# Substitutions in a minibinder against LptE

Target, the LPS-assembly lipoprotein LptE from a gammaproteobacterium: MSGVLRTGLLLAVSLCAACGFHLRGDVALPDWLERVQVESEARYGEVAEELRRALRAAGAAVVEHPEGAQAVIRIEGEQSRRRILSVGSDGRPSEYELIYSLSYSVQDPAGGPRARPRSVTERRAYTFDEAEVLGKSTERDQLWRELRRLAVTAVLTRLRYSAAPRGGR

Starting binder, 73 residues: NNPGATPEEQMRELRIYLPVMGELLDQLAAAQVLFAAAEADGDAEEAAIERDYVQTAKRNIRKLTAWFKREFL

Modelled complex:
């Protein structure tokens, strides 16, 4: 094997490493998300913990008290509902839709005016045949967890592009 | 039209129709309230979402009504 081939392989490996390094730099959290508190009523504890895990995975320090935080993210509400999406020619539902909505706000840890709540909504349509499979409670619970995970991801994305509370602090 | 249907067969079809119509009417009512609230708040994005839900519910009510007319009238 010639030295040209060996040199080409080494350059290819180096380029792959450099690409991976540069890509990770694009996912850095904005400065105001480095230290955050997630606050919620107990009834929203599961989605609040999911948001905490997502923030930690993205590199944030999730603190217990607002004194140590740059921002407080409050879970304001969580809704899940099912609706009939279509009715077939035999008068029976043919499609359903699962709808998950998560409401949150971002607040200055020192208090002050509440920010307007914002919402994300995740939806999944399914047919009557899929409803027969989803009739088992375990599979239905997994679908709801999937929608919740997607909603938490959408919140994180919005946070990355949102202005910090009180003008950037 | 069901001139040969037994009372038991008619009742079975009615038991399917009534819960589905009830759910569709609930969906319509909820979407109409949320549409009015979104318009009052000037929230055009939410109003468009709720308008679509109103239209979907109305379409499904029409389908179910047409089915009912074919089966019973």
């Amino acid at each position: 094997m010639s030295g040209v081939l060996r040199t080409g392989l080494l350059l290819a490996v180096s380029l792959c490493a450099a690409c991976g390094f540069h890509l990770r730099g694009d996912v850095a959290l904005p400065d105001w998300l480095e230290r955050v508190q997630v606050e919620s009523e107990a009834r929203y504890g599961e989605v609040a913990e999911e948001l905490r895990r997502a923030l930690r995975a993205a590199g944030a320090a999730v603190v217990e008290h607002p004194e140590g935080a740059q921002a407080v993210i409050r879970i304001e509400g969580e809704q899940s509902r099912r609706r009939i999406l279509s009715v077939g020619s035999d008068g029976r539902p043919s499609e359903y839709e699962l709808i998950y909505s998560l409401s949150y706000s971002v607040q200055d840890p020192a208090g002050g005016p509440r920010a307007r709540p914002r919402s994300v909504t995740e939806r999944r349509a399914y047919t009557f045949d899929e409803a027969e499979v989803l009739g088992k409670s375990t599979e239905r619970d997994q679908l709801w967890r999937e929608l919740r995970r997607l909603a938490v991801t959408a919140v994180l994305t919005r946070l990355r592009y949102s202005a910090a509370p009180r003008g950037g602090r | 039209n069901n001139p040969g249907a037994t009372p038991e067969e008619q009742m079975r079809e009615l038991r399917i129709y009534l819960p589905v119509m009830g759910e569709l009417l609930d969906q319509l009512a909820a979407a109409q309230v949320l549409f009015a609230a979104a318009e009052a708040d000037g929230d055009a994005e939410e109003a468009a979402i709720e308008r679509d839900y109103v239209q979907t519910a109305k379409r499904n009510i029409r389908k179910l009504t047409a089915w009912f007319k074919r089966e019973f009238l």

The site comprised an arginine-rich face of the target's strands and the loop from S89 to P93. Binder helix 1 lay against target R82 to I84, R92 and P93, while helix 2 hydrogen-bonded to R123 and to the backbone between L85 and D90. Below, residues numbered 79 or higher belong to the target, and all others to the binder.

Every structure and binding outcome here was computed, not measured. Each trial was made from, and compared with, the best design so far, called the parent.

## Helix 1 along the strand and loop

Trial 1 combined V20Y and A40E. V20 had rested on target P93, and A40 had no lasting contact. Introducing the pair gave no shift in predicted binding, and the parent was retained. Y20 reached both I84 and P93, and K63 met V87, but the added contact brought no evident benefit.

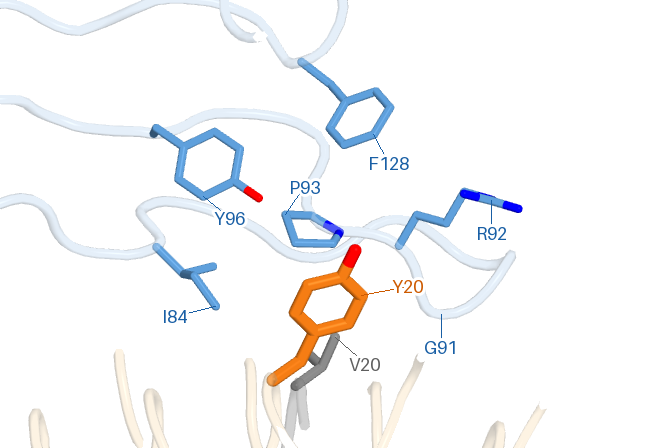
V20Y near target I84, R92 and P93, with the old side chain gray, the new one orange and target residues blue. In every panel, a dashed line is a polar contact in that particular model; only those that persist from model to model count as bonds in the text.

Trial 2 made I16L, Q27I and W67L. I16 had touched R92, Q27 had lain against R83 and I84, and W67 had covered D90 and G91. Predicted affinity stood below the parent's, and no reliable bound structure emerged. Q27 and W67 had also hydrogen-bonded to the backbone of I84 and D90, respectively, which aliphatic side chains cannot do. That may explain the decline.

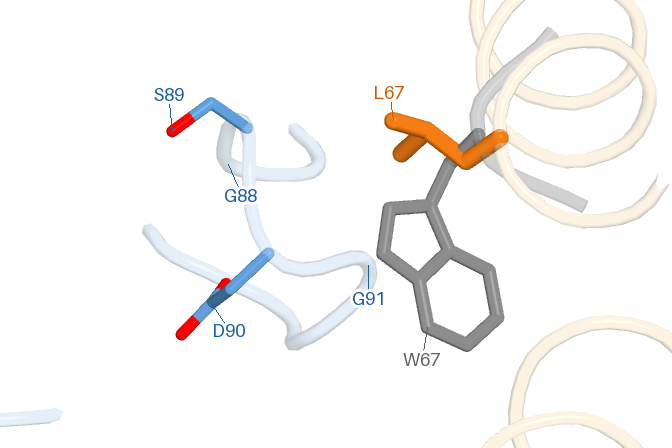
W67L beside target S89, D90 and G91.

Trial 3 made I16E, E23Y and L24M. I16 had contacted R92, while E23 and L24 had flanked I84, with E23 also forming a salt bridge to R82. Carrying all three, the binder was predicted to be far weaker. Its placement was uncertain, so no single substitution could be blamed, although crowding around I84 was one possibility.

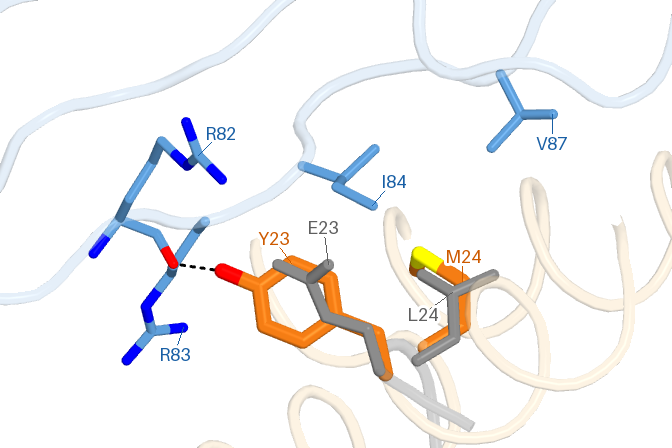
E23Y and L24M near target R82, R83 and I84.

Trial 4 made L24A, Q27R and R70T. L24 had contacted I84, Q27 had met R83 and I84, and R70 had hydrogen-bonded to the S89 backbone. The set was computed to be strongly affinity-reducing and gave no dependable complex. Alanine plausibly left I84 less covered, while R27 would have brought positive charge toward the target's arginines.

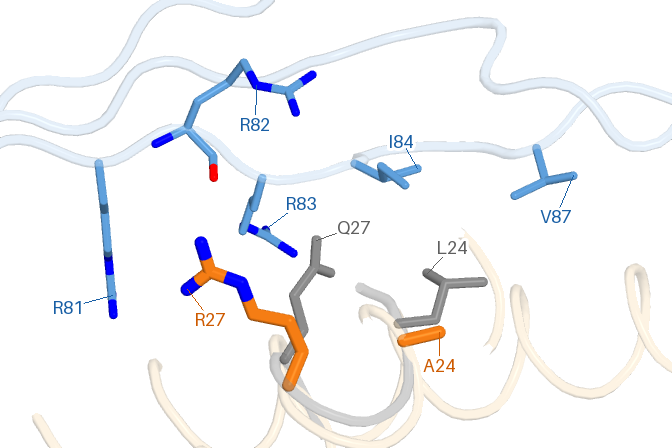
Q27R and L24A, overlaid on the parent's pose, near target R81 to I84.

Trial 5 introduced V20Q and L24S, replacing the side chains that touched P93 and I84. The result was a large decline in predicted binding, again without a trustworthy pose. Polar groups probably made poor partners for these nonpolar target residues.

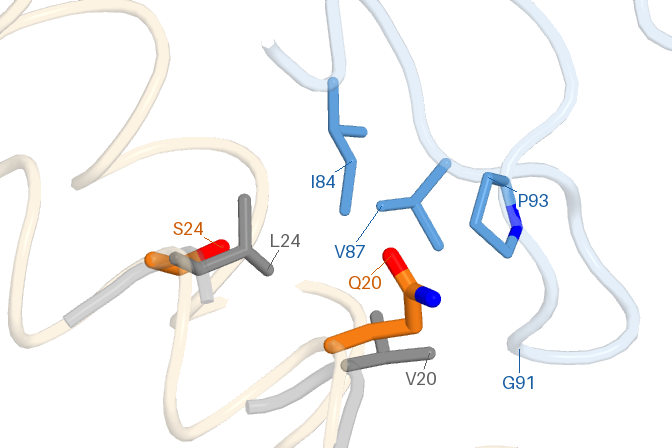
V20Q and L24S, overlaid on the parent's pose, near target I84, V87 and P93.

## Both helices and the arginine-rich face

Trial 6 made A40E alone, at a helix 1 position with no persistent target contact. Modelled affinity stood level with the parent's. The glutamate found no partner either, and the starting design remained the parent.

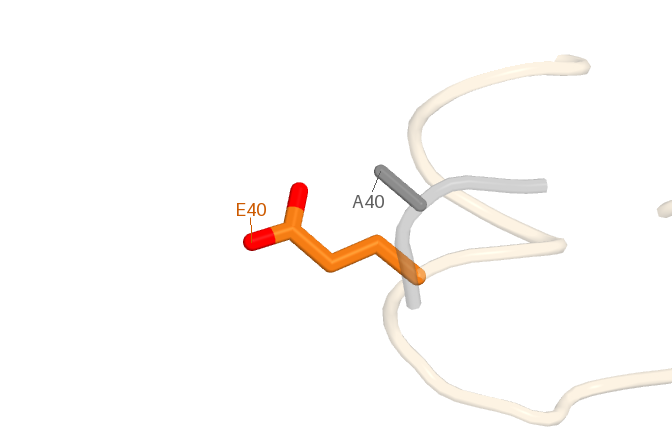
A40E, with no target residue near enough to be drawn.

Trial 7 made R59K in helix 2, where the arginine had no regular partner on the target. This binder was predicted to be no different from the parent and was set aside. Lysine preserved the charge and likewise stayed out of the interface.

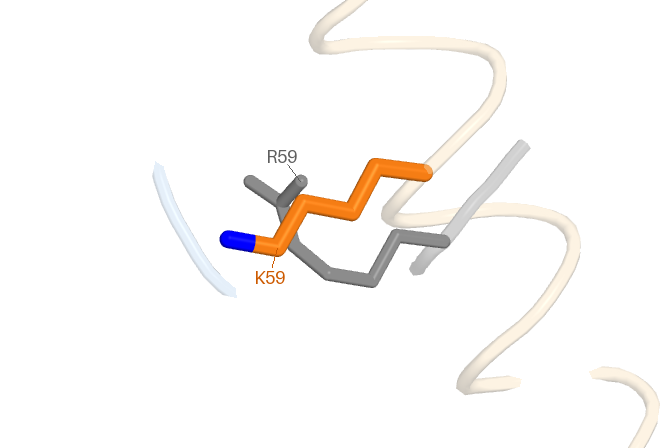
R59K, with no target residue within drawing range.

Trial 8 combined E13Q, P19E and Q27D. E13 had grazed R92, P19 had no steady contact, and Q27 had engaged R83 and I84. The combination was computed to be affinity-enhancing and became the parent. D27 kept the R83 contact and the hydrogen bond to the I84 backbone, while Q13 and E19 held no contacts. Elsewhere, E46 formed a salt bridge with R123, and E50 with R83 and R123. Added negative charge may have suited this basic face, and removing a proline may have steadied helix 1, but the effects could not be separated.

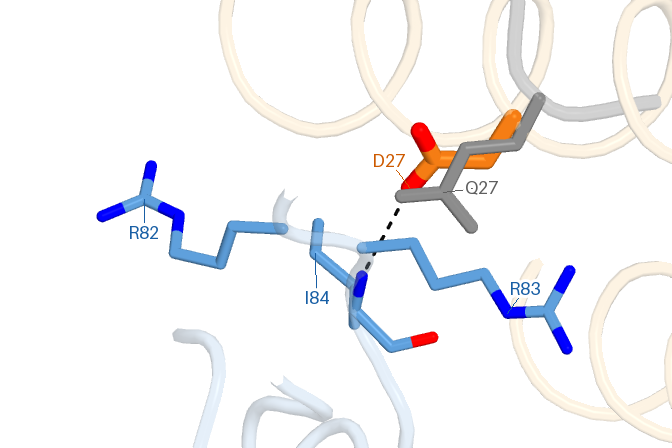
Q27D beside target R82, R83 and I84.

Trial 9 paired V20Y with E46Q. V20 had touched P93, and E46 had paired with R123. Introducing them improved predicted binding, and both were carried forward. Y20 lay against R92 and P93, while Q46 contacted S119 and hydrogen-bonded to T121. The binder gave up the I49 contact with R123 and the E50 bridges to R83 and R123. In exchange, L34 met Q79, D43 bonded to the S119 backbone, and E45 paired with R158. Since V20Y had not helped in trial 1, E46Q may have driven this rearrangement, but it was never tested alone.

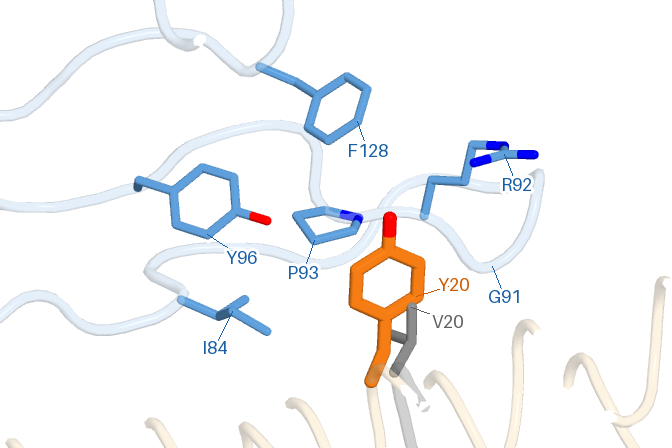
V20Y among target I84, R92, P93 and Y96.

Trial 10 made A40V and I49V. A40 had no stable contact, and I49 had only brushed T121. Predicted affinity fell far below the parent's. Neither valine engaged the target, and the contacts of L34 with Q79 and D43 with S119 disappeared. Valine favors helices less than either original residue and may have disturbed this end of the binder, though the direct contacts did not explain so large a loss.

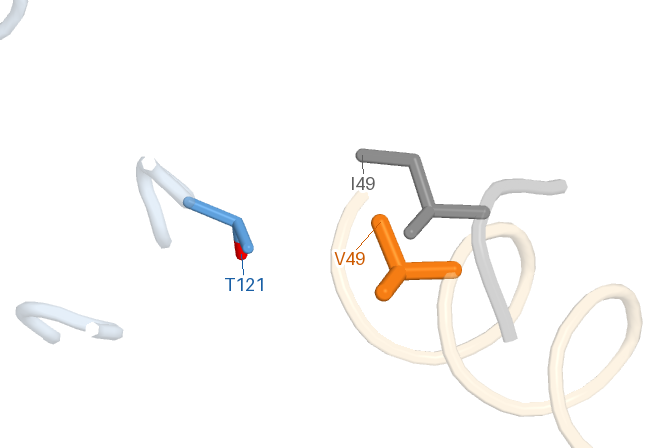
I49V near target T121.

Trial 11 made E23Q, where glutamate had touched I84 and formed a salt bridge with R82. The variant was expected to bind much like the parent and was not adopted. Q23 kept the I84 contact but lost the bridge, suggesting that this charge pair contributed little.

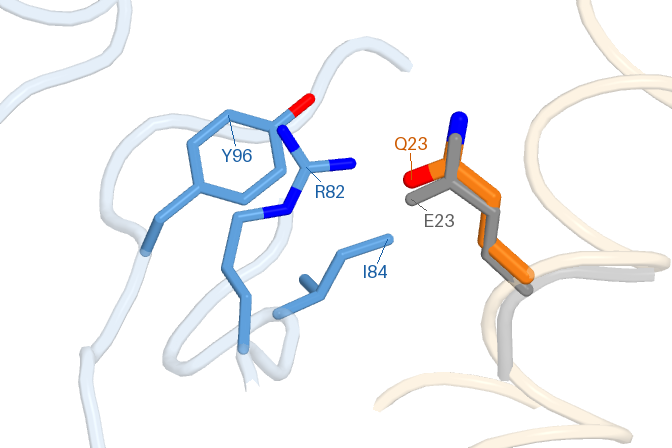
E23Q near target R82, I84 and Y96.

Trial 12 made I16E alone, at a position now only lightly touching R92. The substitution was computed to be affinity-enhancing and joined the parent. E16 formed a salt bridge with R92, although T56 eased away from R83. A carboxylate evidently suited the arginine better than a hydrocarbon did. The loss in trial 3 therefore probably arose from the accompanying substitutions or the different parent.

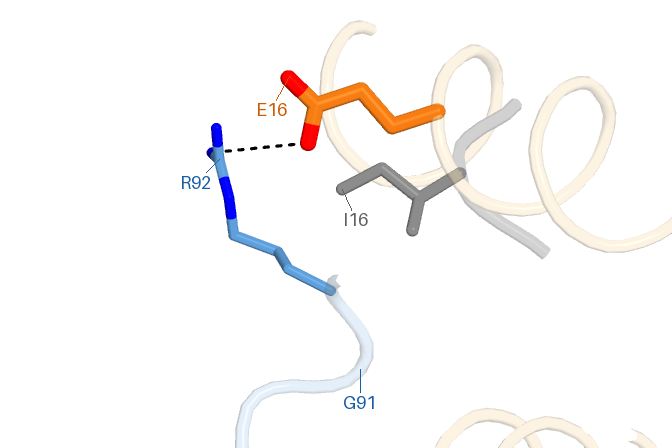
I16E beside target G91 and R92.

## Helix 2 and its neighbors across the strands

Trial 13 combined E45L and T56I. E45 had paired with R158, and T56 had skimmed R83, I84 and L85. Introducing them produced a steep decline in predicted binding. I56 settled against L85 and Y53 gained a hydrogen bond to E97, but L45 had no partner. L34 also left Q79 and R81, and D41 left P117. Losing the salt bridge may have released this end of the interface, or the bulkier I56 may have shifted the helix.

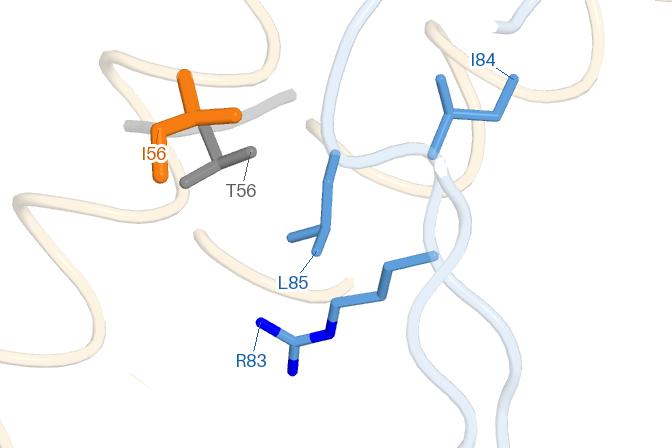
T56I beside target R83, I84 and L85.

Trial 14 made Q46R, replacing the glutamine that contacted S119 and hydrogen-bonded to T121. Modelled affinity stood below the parent's. R46 made only glancing contact with S119 and lost the hydrogen bond. Its length and positive charge were probably a poor match for small hydroxyl residues on a basic surface.

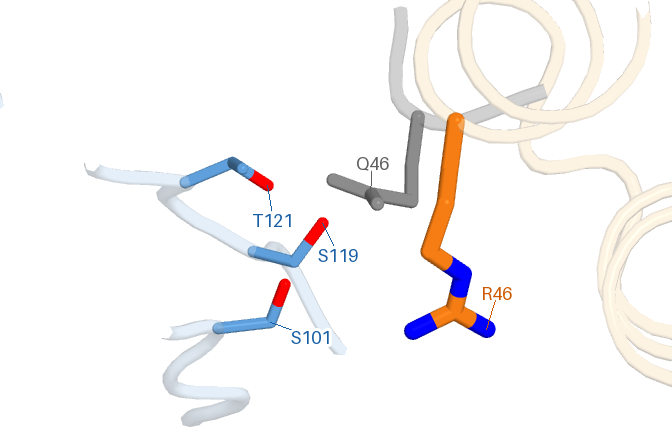
Q46R near target S101, S119 and T121.

Trial 15 paired E23N with G42D, in the loop between the helices. E23 had engaged R82 and I84, and G42 had barely reached R116. This binder was predicted to be no different from the parent, which was kept. N23 lost the R82 bridge and most of its contact with I84, while D42 formed a salt bridge with R116. The effects may have cancelled, or both may have been small.

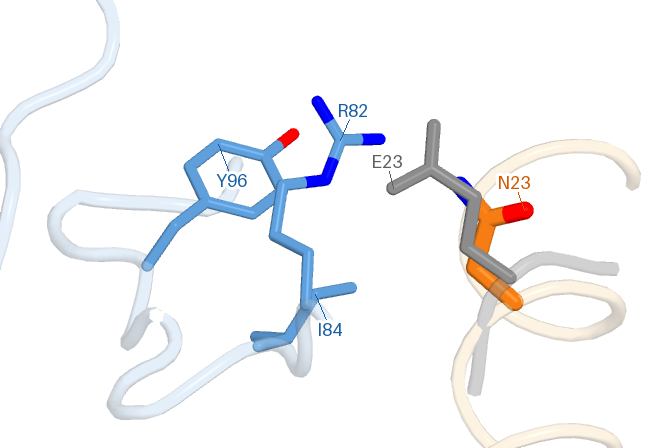
E23N near target R82, I84 and Y96.

Trial 16 made D27I and Q46S. D27 had touched R83 and bonded to the I84 backbone, while Q46 had engaged S119 and T121. The pair was computed to be strongly affinity-reducing. I27 still touched R83 but lost the hydrogen bond, and S46 held no contact, probably being too short. The contacts of L34 with Q79, D41 with P117 and D43 with S119 also vanished. Either substitution could have contributed.

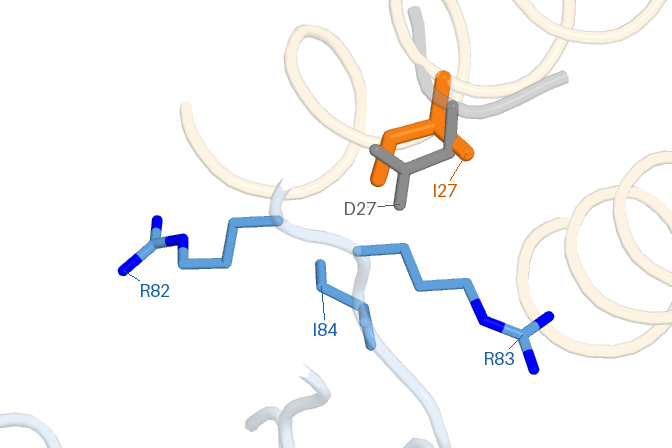
D27I beside target R82, R83 and I84.

## The interface as a whole

The best design came from trial 12 and carried E13Q, I16E, P19E, V20Y, Q27D and E46Q. Its modelled interface was confident, and it was predicted to bind far better than the starting design.

Final binder: NNPGATPEEQMRQLREYLEYMGELLDDLAAAQVLFAAAEADGDAEQAAIERDYVQTAKRNIRKLTAWFKREFL

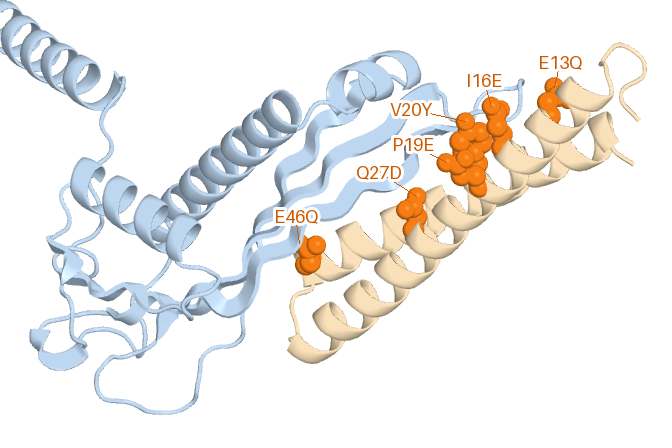
The final complex, with the target pale blue, the binder pale orange and side chains that differ from the start shown as orange spheres.

The predictions favored an acidic side chain at binder position 16 to meet target R92, and a glutamine at 46 to reach S119 and T121. Evidence from combined substitutions also favored a hydrophobic or aromatic residue at 20 over P93, leucine at 24 against I84, and a hydrogen-bonding residue such as aspartate at 27. It supported retaining E45 opposite R158 and W67 on the loop at D90 and G91. Y53 on the arginine-rich strands and N60 along the target backbone stayed in the interface throughout the parent line but were never varied. Position 23 did without its charge, 40 accepted glutamate, and 59 accepted lysine.

The predictions disfavored arginine at 46. They also argued, less specifically, against arginine or isoleucine at 27, small or polar replacements in the patch formed by 20 and 24, and paired valines at 40 and 49. Overall, they favored a binder that met the target's arginines with well-placed carboxylates, covered I84 and P93, and preserved hydrogen bonds to the exposed backbone.